Designing a helical minibinder against an Aquimonas DUF1579 protein

The starting design is a 74-residue minibinder of three helices, set against a DUF1579 domain-containing protein from Aquimonas, of which this sequence may be a single domain. All structures and outcomes here come from prediction, and none has been measured in the laboratory.

Target sequence: MDPSQDIDLLATLCGDWEGVTRLHAGHAAHPEHTSSAWLRCVQAGTPTRARLRYVWTFEDRIREGHLLLAVDPGSRRASGAWMDSGVGGAVGGAEVLALRGWLDESGLLRLSGQGGEGISADWTWRLELDCPEPTRLELRLYTISPQGEEELAASAEYRR

Starting binder sequence: NENFAGLSKEERKKKRIEALEEELKIVAELEDEEKKEDLMRKAKRALEQALKDGNDEDIDILIEILKGFVEEEQ

Predicted complex (target, then binder):
């Protein structure tokens, strides 16, 4: 494997993906839900920046989320701006949630932010983006309660 | 449009889900500059709010994000 390709995760993510989103039961007291899902990732001017747009369905409505990402290739620090139209009250309620985190050496991007406004203002959100194979992309959303209780709230598995 | 009032609740739900999945494909195929611009506008508003709140960490993050997505080829 070419080491330069390993550090360019965002370029690897670019393209169109289709898959399934799963909204996990428990945290918001809603039943488990699955939906067909699509994701598109495009680079934004440089290989260290990307915009992801994903769509899925919930409560008979199309839902969509957007994630602006920046990764510093030297330090591997990552930043993000995340918005999601909401999943049963699991998202922070703000228009945009600022995220910070890291791209680790395995290619896992982990970003977190504290809730902005509304119902989930006291909660921490962690988003994980993982490309374990060139044709497989995983997106995982965890919530951490004010008491420190962590749960997987949603996950999506995409292929191309 | 066939409203099969005699169908079970589950069968009617399944048909609505299938119709929604077809619409989802159409929405997913949309590539639009308006969505990008709307996202950038919302990120700028979030920065304005972080400035009002004095949330220095969010300010730094949102500036870093916006810096790379605001096109300045000068």
């Amino acid at each position: 494997m070419d080491p330069s390709q390993d550090i360019d995760l965002l370029a690897t993510l670019c393209g169109d993906w289709e898959g399934v989103t799963r909204l996990h039961a428990g945290h918001a007291a809603h039943p488990e839900h699955t939906s067909s899902a699509w994701l598109r990732c495009v680079q934004a001017g440089t290989p260290t920046r990307a915009r992801l747009r994903y769509v899925w369905t919930f409560e008979d409505r199309i839902r969509e989320g957007h994630l602006l990402l920046a990764v510093d290739p030297g330090s591997r620090r990552a930043s993000g701006a995340w918005m999601d139209s909401g999943v049963g009250g699991a998202v922070g309620g703000a228009e945009v949630l600022a995220l910070r985190g890291w791209l680790d050496e395995s290619g896992l991007l982990r970003l977190s932010g504290q809730g902005g406004e509304g119902i989930s203002a006291d909660w921490t959100w962690r988003l994980e983006l993982d490309c374990p194979e060139p044709t497989r992309l995983e997106l995982r959303l965890y919530t951490i309660s004010p008491q420190g209780e962590e749960e997987l709230a949603a996950s999506a598995e995409y292929r191309r | 449009n066939e409203n099969f009032a005699g169908l079970s609740k589950e069968e009617r739900k399944k048909k609505r889900i299938e119709a929604l999945e077809e619409e989802l494909k159409i929405v997913a195929e949309l590539e639009d500059e308006e969505k990008k611009e709307d996202l950038m506008r919302k990120a700028k508003r979030a920065l304005e709010q972080a400035l009002k709140d004095g949330n220095d960490e969010d300010i730094d993050i949102l500036i870093e994000i916006l810096k790379g997505f605001v096109e300045e080829e000068q």

All three helices touch the target at the outset. Helix 1 lays Leu20 and Leu24 on a patch around the target's Trp38, Thr57 and Ile62, while its Arg16 pairs with the target's Asp60. Helix 2 puts Leu39 against the target's Arg51, His66, Leu68 and Met83. Helix 3 rests Ile61, Leu62, Ile65 and Phe69 on a largely nonpolar stretch that includes the target's Leu68, Gly80 and Ala98. It also makes salt bridges, from Glu57 and Asp58 to the target's Arg100 and from Glu64 to the target's Arg49.

Every replacement is in the binder, and each candidate is built on and compared with the current lead, the best design up to that point.

1. Arg41→Leu gives a poorer predicted binder than the starting design. Arg41, in helix 2, has no steady contact with the target, yet with leucine there the binder cannot be placed with confidence. The contacts do not explain this, and the arginine stays.

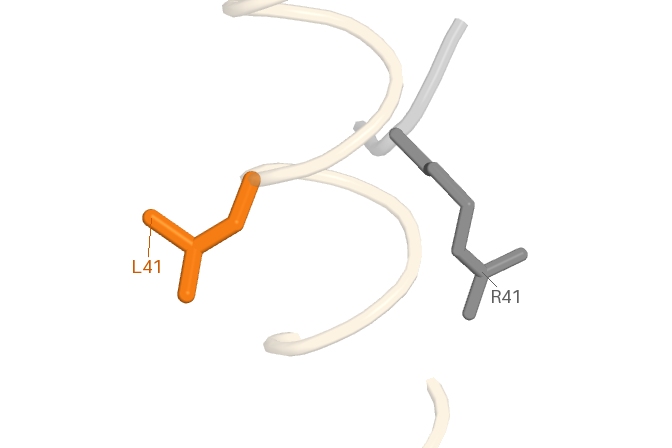
Arg41→Leu is overlaid on the starting pose with no target residue near enough to draw; in these close-ups the old side chain is gray, the new one orange and target residues blue. Throughout, dashed lines are the polar contacts of just the one model drawn; the text counts only contacts that most of the models share.

2. Ala19→Met/Lys42→Ile/Glu72→Asp scores far above the starting design. In helix 2, Lys42 touched only the target's Met83, whereas isoleucine packs against Leu68, Ala81, Met83 and Val96, a greasy patch that plausibly prefers a branched hydrocarbon to a charged amine. In helix 3, Asp72 forms a salt bridge to the target's Arg49 where the glutamate had no lasting partner. Position 19 makes no steady contact either way.

The pose also shifts. Helix 1 gives up its contacts with the target's Thr57 and Asp60, while Glu34 and Asp38 of helix 2 pair with the target's Arg40 and Arg51, respectively. No one replacement can be credited, and all three go forward in the new lead.

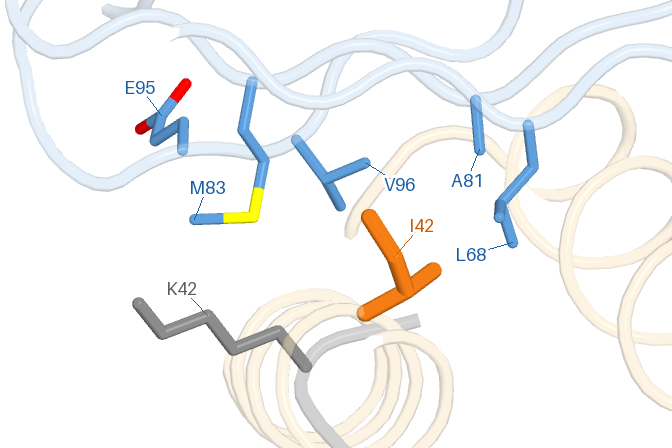
Lys42→Ile is shown with the target's Leu68, Ala81, Met83, Glu95 and Val96.

3. With Glu73→Tyr, the candidate is a better predicted binder than the current lead. The glutamate, near the end of helix 3, had no regular contact, but the tyrosine settles on Ala44 in a target loop. Covering that small nonpolar side chain with a ring is a likely source of the gain. Helix 2 adjusts too: Glu34 trades the target's Arg40 for Arg51, Asp38 gains a hydrogen bond to the target's His66, and Leu39 leaves the target's Leu68. Tyr73 is kept, and this becomes the current lead.

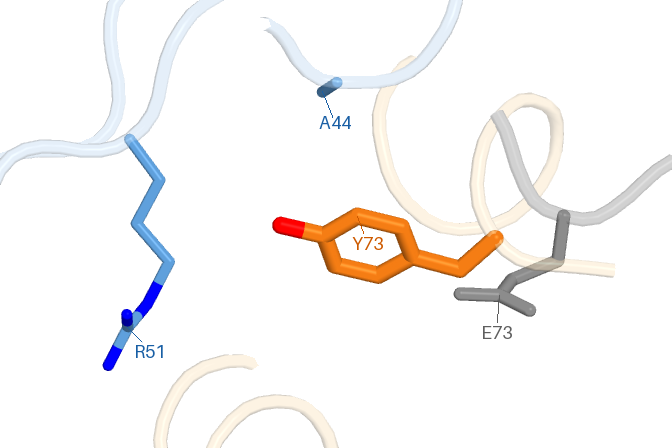
Glu73→Tyr appears beside the target's Ala44 and Arg51, with the previous binder laid onto the new pose.

4. Asp58→Ile/Leu62→Met/Gly68→Ala, all in helix 3, scores below the current lead. Ile58 still touches the target's Ala98 but cannot make the aspartate's salt bridge to Arg100. Met62 also keeps Ala98, exchanging the target's Ala81 for Val96. The binder's Ala68 preserves the backbone hydrogen bond to the target's Arg49 and adds some packing there, while Tyr73 comes off the target's Ala44. The lost charge pair and ring contact may outweigh the new packing, so the lead is unchanged.

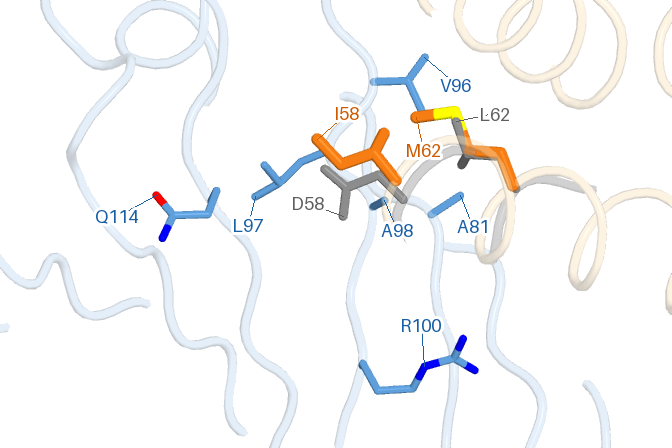
Leu62→Met and Asp58→Ile are drawn with the target's Ala81, Val96, Leu97, Ala98, Arg100 and Gln114.

5. Asp38→Met/Ile61→Leu/Lys67→Arg makes a poorer predicted binder. Asp38 lies against the target's His66, Leu68 and Met83, with a salt bridge to Arg51 and a hydrogen bond to His66. Methionine packs in the same place but offers neither polar interaction. Leu61 adds the target's Ser79 and Leu99 to its neighbors, and position 67 remains free of steady contacts. Losing the carboxylate is a reasonable suspect, though this candidate does not isolate it.

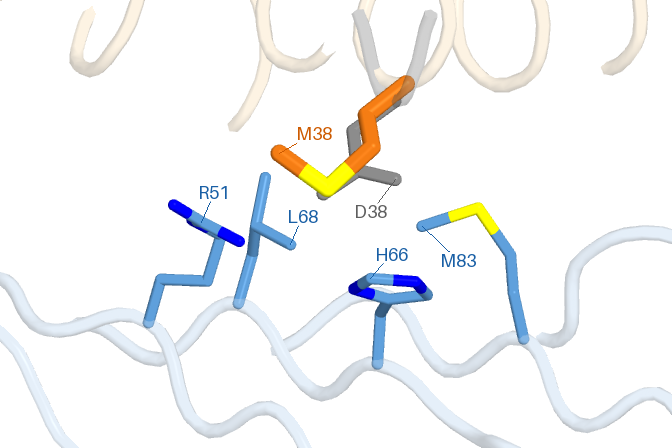
Asp38→Met is shown among the target's Arg51, His66, Leu68 and Met83.

6. Asp38→Met/Arg41→Leu/Glu57→Asp falls far below the current lead. Met38 again lacks the polar links to the target's Arg51 and His66. Leu41 packs on the target's Met83, as Arg41 does in the lead, while the shorter Asp57 hardly reaches the target's Arg100 and loses the salt bridge. The backbone hydrogen bond from the binder's Gly68 to the target's Arg49 goes as well. Weakening the links to all these arginines together may account for the size of the drop.

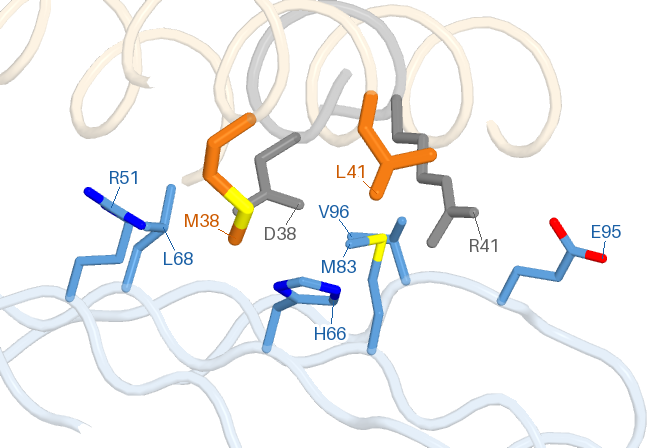
Asp38→Met and Arg41→Leu appear with the target's Arg51, His66, Leu68, Met83, Glu95 and Val96.

7. Asp38→Ser/Ile65→Trp/Phe69→Tyr is a far poorer predicted binder. No reliable pose emerges, so only the old contacts can guide us. Ile65 sits on the target's Leu68, Ser79 and Gly80, where tryptophan may be too large. Phe69 is surrounded by the target's Ala44, Arg49, Ala50, Leu68 and Leu69, and an added hydroxyl might be buried there without a partner. Serine also removes the charge at position 38.

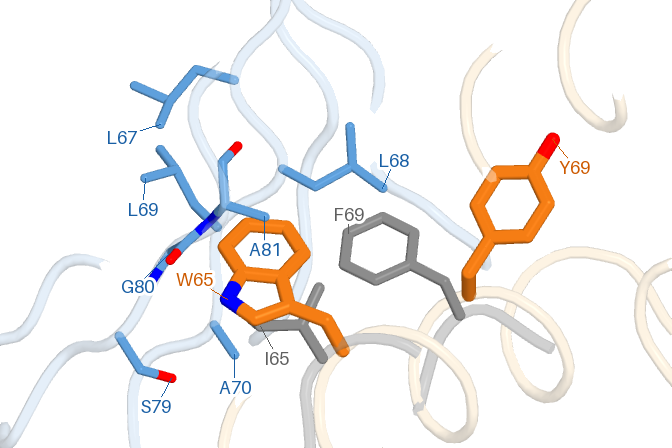
Ile65→Trp and Phe69→Tyr are overlaid on the lead's pose, with the target's Leu67, Leu68, Leu69, Ala70, Ser79, Gly80 and Ala81.

8. Glu34→Tyr, on its own, scores far below the current lead. The glutamate in helix 2 forms salt bridges with the target's Arg51 and Arg53, whereas tyrosine only grazes Arg51. At the end of helix 3, Asp72 also loses touch with the target's Gly45. Because this is a single replacement, it is good evidence that the position matters, most likely because this arginine cluster needs a negative charge facing it.

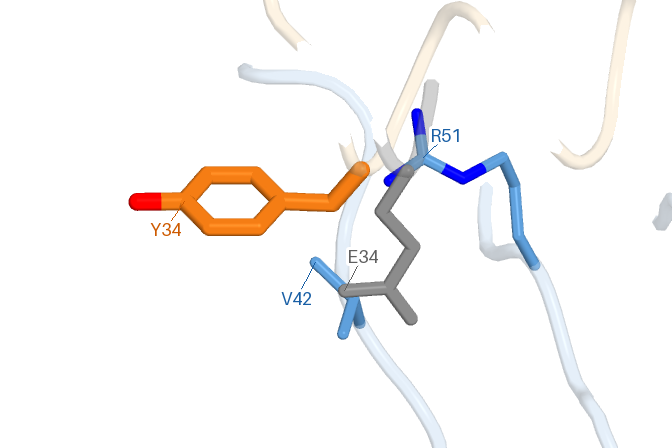
Glu34→Tyr is drawn near the target's Val42 and Arg51, with the lead binder laid onto the new pose.

9. The candidate with Arg41→Ile/Glu48→Gln/Phe69→Gly is a poorer predicted binder. Ile41 retains the contact with the target's Met83, and position 48 has no steady partner before or after. Glycine, however, gives up everything the Phe69 ring touched, and Tyr73 slips off the target's Ala44. The emptied site is the most obvious explanation, and glycine may also loosen the helix.

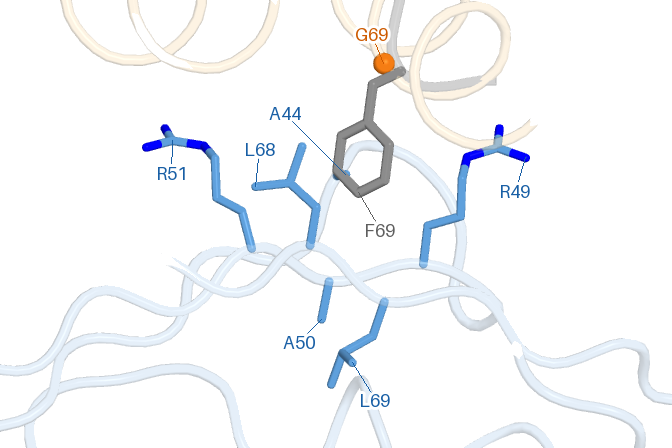
Phe69→Gly is shown with the target's Ala44, Arg49, Ala50, Arg51, Leu68 and Leu69.

10. Asp38→Pro/Glu48→Asp/Glu57→Lys scores about level with the current lead, which stays in place. Pro38 keeps only packing against the target's His66, Lys57 scarcely meets the target's Arg100, and Asp48 finds no steady contact. New contacts may compensate: Tyr73 hydrogen-bonds to the target's Arg51, Asp72 touches its Thr46, and Ile61 reaches its Leu99. The salt bridges from positions 38 and 57 are therefore not indispensable, which cautions against blaming earlier declines on them alone.

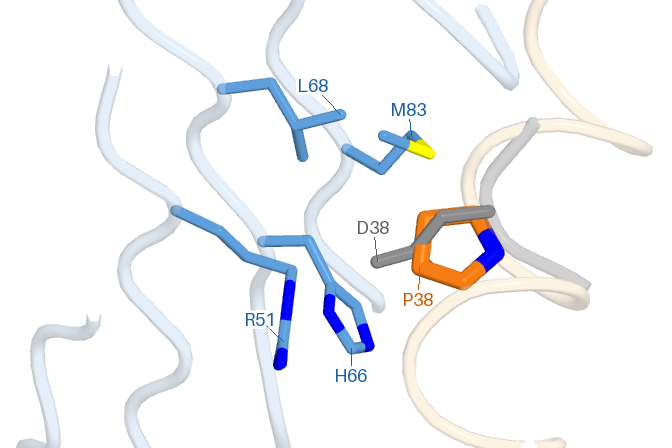
Asp38→Pro is shown against the target's Arg51, His66, Leu68 and Met83.

11. Glu34→Gln/Arg41→Val/Phe69→Leu yields a much poorer predicted binder. Glutamine has nearly the shape of glutamate but no charge, and it holds neither Arg51 nor Arg53 of the target, consistent with an electrostatic role for position 34. Leu69 keeps none of the ring's contacts, and Val41 leaves the target's Met83 to brush Glu95 and Val96. Asp38 also stops packing on the target's His66 and Leu68. With both helices affected, the loss cannot be pinned on one replacement.

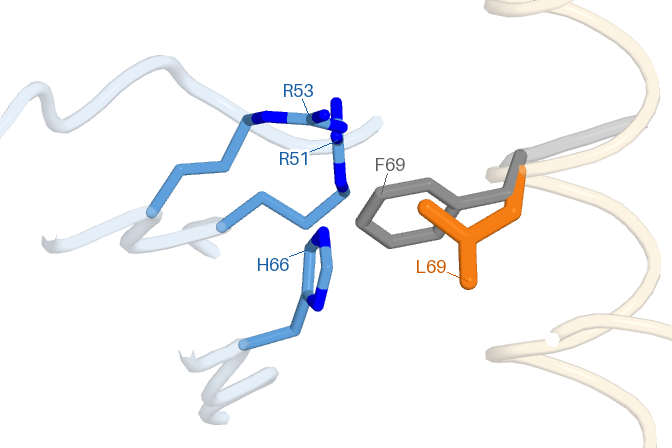
Phe69→Leu is displayed with the target's Arg51, Arg53 and His66, the lead binder being laid onto the new pose.

12. Glu34→Tyr/Glu57→Asp/Glu64→Tyr lands far below the current lead. The prediction settles on no trustworthy pose. In the lead, Glu57 pairs with the target's Arg100, and Glu64 only skims its Ser79. Tyr34 alone already causes a large drop, so it could be enough here, and we learn little about the other two replacements.

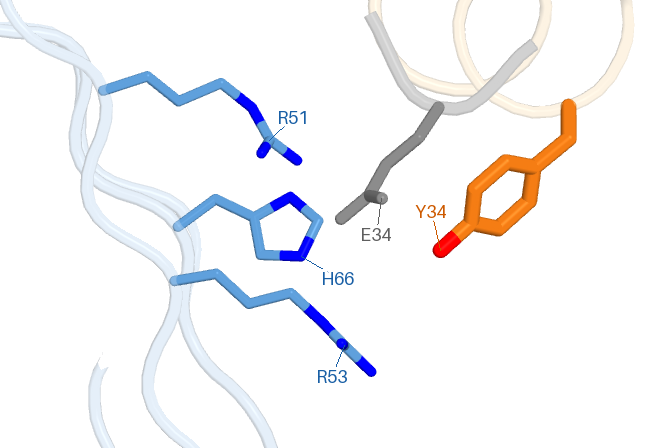
Glu34→Tyr is overlaid on the lead's pose beside the target's Arg51, Arg53 and His66.

13. Ile61→Leu leaves predicted binding about the same. Leucine keeps the target's Ala98 and Arg100 and adds Ser79. In helix 2, Glu34 swaps the target's Arg51 for Arg40, so it still has a positive partner, and Asp38 loses its hydrogen bond to the target's His66. Either aliphatic side chain seems to fit at 61, which suggests that the decline in candidate 5 comes from its other replacements. The lead retains isoleucine.

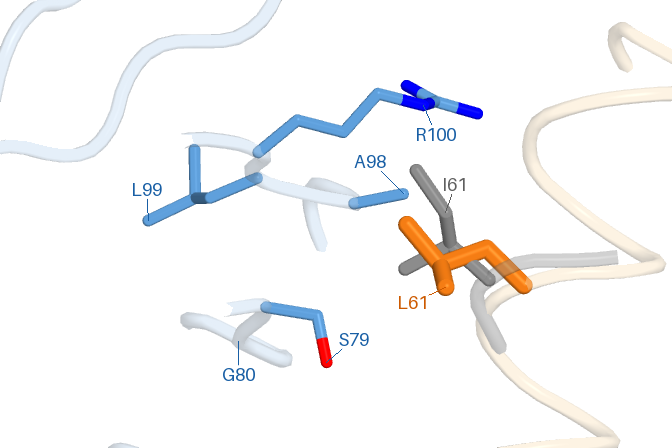
Ile61→Leu appears with the target's Ser79, Gly80, Ala98, Leu99 and Arg100.

14. Asp38→His/Glu57→Ser/Ile61→Tyr is a far poorer predicted binder than the current lead. Its placement on the target is uncertain. The acids that faced the target's Arg51 and Arg100 are gone, but candidate 10 tolerates losing both. The trouble may instead be bulk, from histidine beside the target's His66 or tyrosine over its Ala98.

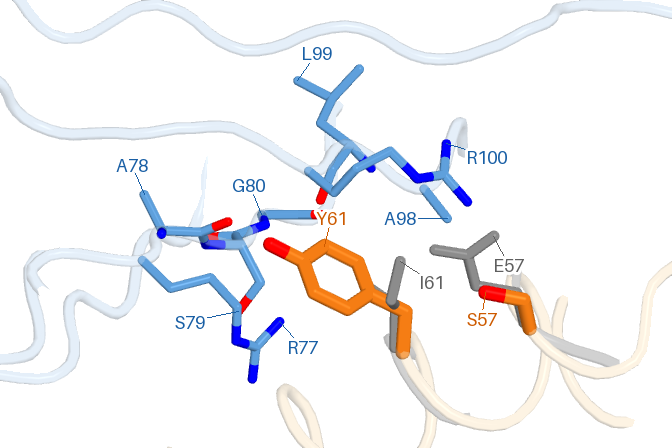
Ile61→Tyr and Glu57→Ser are overlaid on the lead's pose, with the target's Arg77, Ala78, Ser79, Gly80, Ala98, Leu99 and Arg100.

15. For Glu34→Lys/Asp38→Ser/Leu62→Ala, the score is far below the current lead's. There is no dependable pose to inspect. Lysine would put a positive charge opposite the target's Arg51 and Arg53, just as serine removes the neighboring acid, so repulsion is a plausible cause. Alanine would also leave less to cover the target's Ala81 and Ala98, where Leu62 sits.

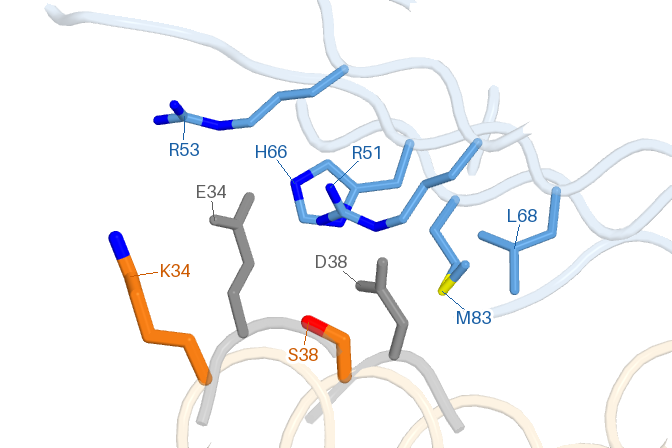
Asp38→Ser and Glu34→Lys are overlaid on the lead's pose, with the target's Arg51, Arg53, His66, Leu68 and Met83.

16. Asp38→Gln/Arg41→Leu/Arg45→Gln, all in helix 2, gives a much poorer predicted binder. This candidate cannot be positioned with confidence either. In the lead, Arg45 packs on the target's Val96 and pairs with its Glu117, a salt bridge glutamine cannot make. The charge at 38 is lost too, and Leu41 has already scored lower on its own in the starting design. Any of the three could contribute.

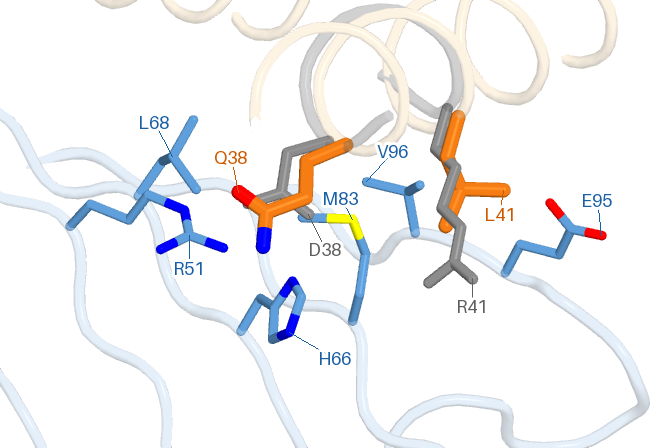
Asp38→Gln and Arg41→Leu are overlaid on the lead's pose, with the target's Arg51, His66, Leu68, Met83, Glu95 and Val96.

The best design overall is candidate 3, which carries Ala19→Met/Lys42→Ile/Glu72→Asp/Glu73→Tyr. It is a far better predicted binder than the start, with a confidently modelled interface made by helices 2 and 3.

Final binder sequence: NENFAGLSKEERKKKRIEMLEEELKIVAELEDEEKKEDLMRIAKRALEQALKDGNDEDIDILIEILKGFVEDYQ

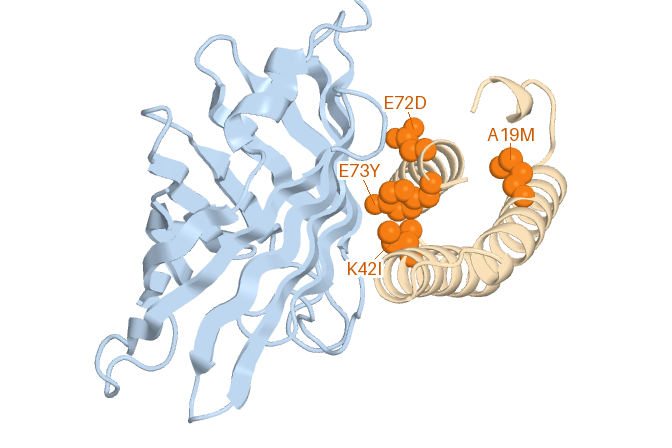
The whole final complex has the target in pale blue and the binder in pale orange, with side chains that differ from the start as orange spheres.

For this target, the predictions favor a nonpolar center bordered by acids that meet its arginines. The binder's Ile42, Ile61, Leu62 and Ile65 cover the strands around the target's Leu68, Ala81, Met83 and Ala98, and medium-sized aliphatic side chains seem to suit them, with leucine equally acceptable at 61. Phe69 fills the site beside the target's Arg49 and Leu68, and Tyr73 covers its Ala44, the only gain traced to a single replacement.

Among the binder's charges, glutamate at 34, facing the target's Arg51 and Arg53, has the strongest support. Asp72 pairs with the target's Arg49, Asp58 with its Arg100, and Arg45 with its Glu117, though none is tested alone. Asp38 and Glu57 are sensible choices but can be spared in at least one combination.

The predictions argue against a neutral or positive residue at 34, and against an aliphatic one in place of Arg41, although the contacts do not show why that arginine matters. On the weaker evidence of combined replacements, they also disfavor large aromatics at 61 or 65 and giving up the phenylalanine at 69.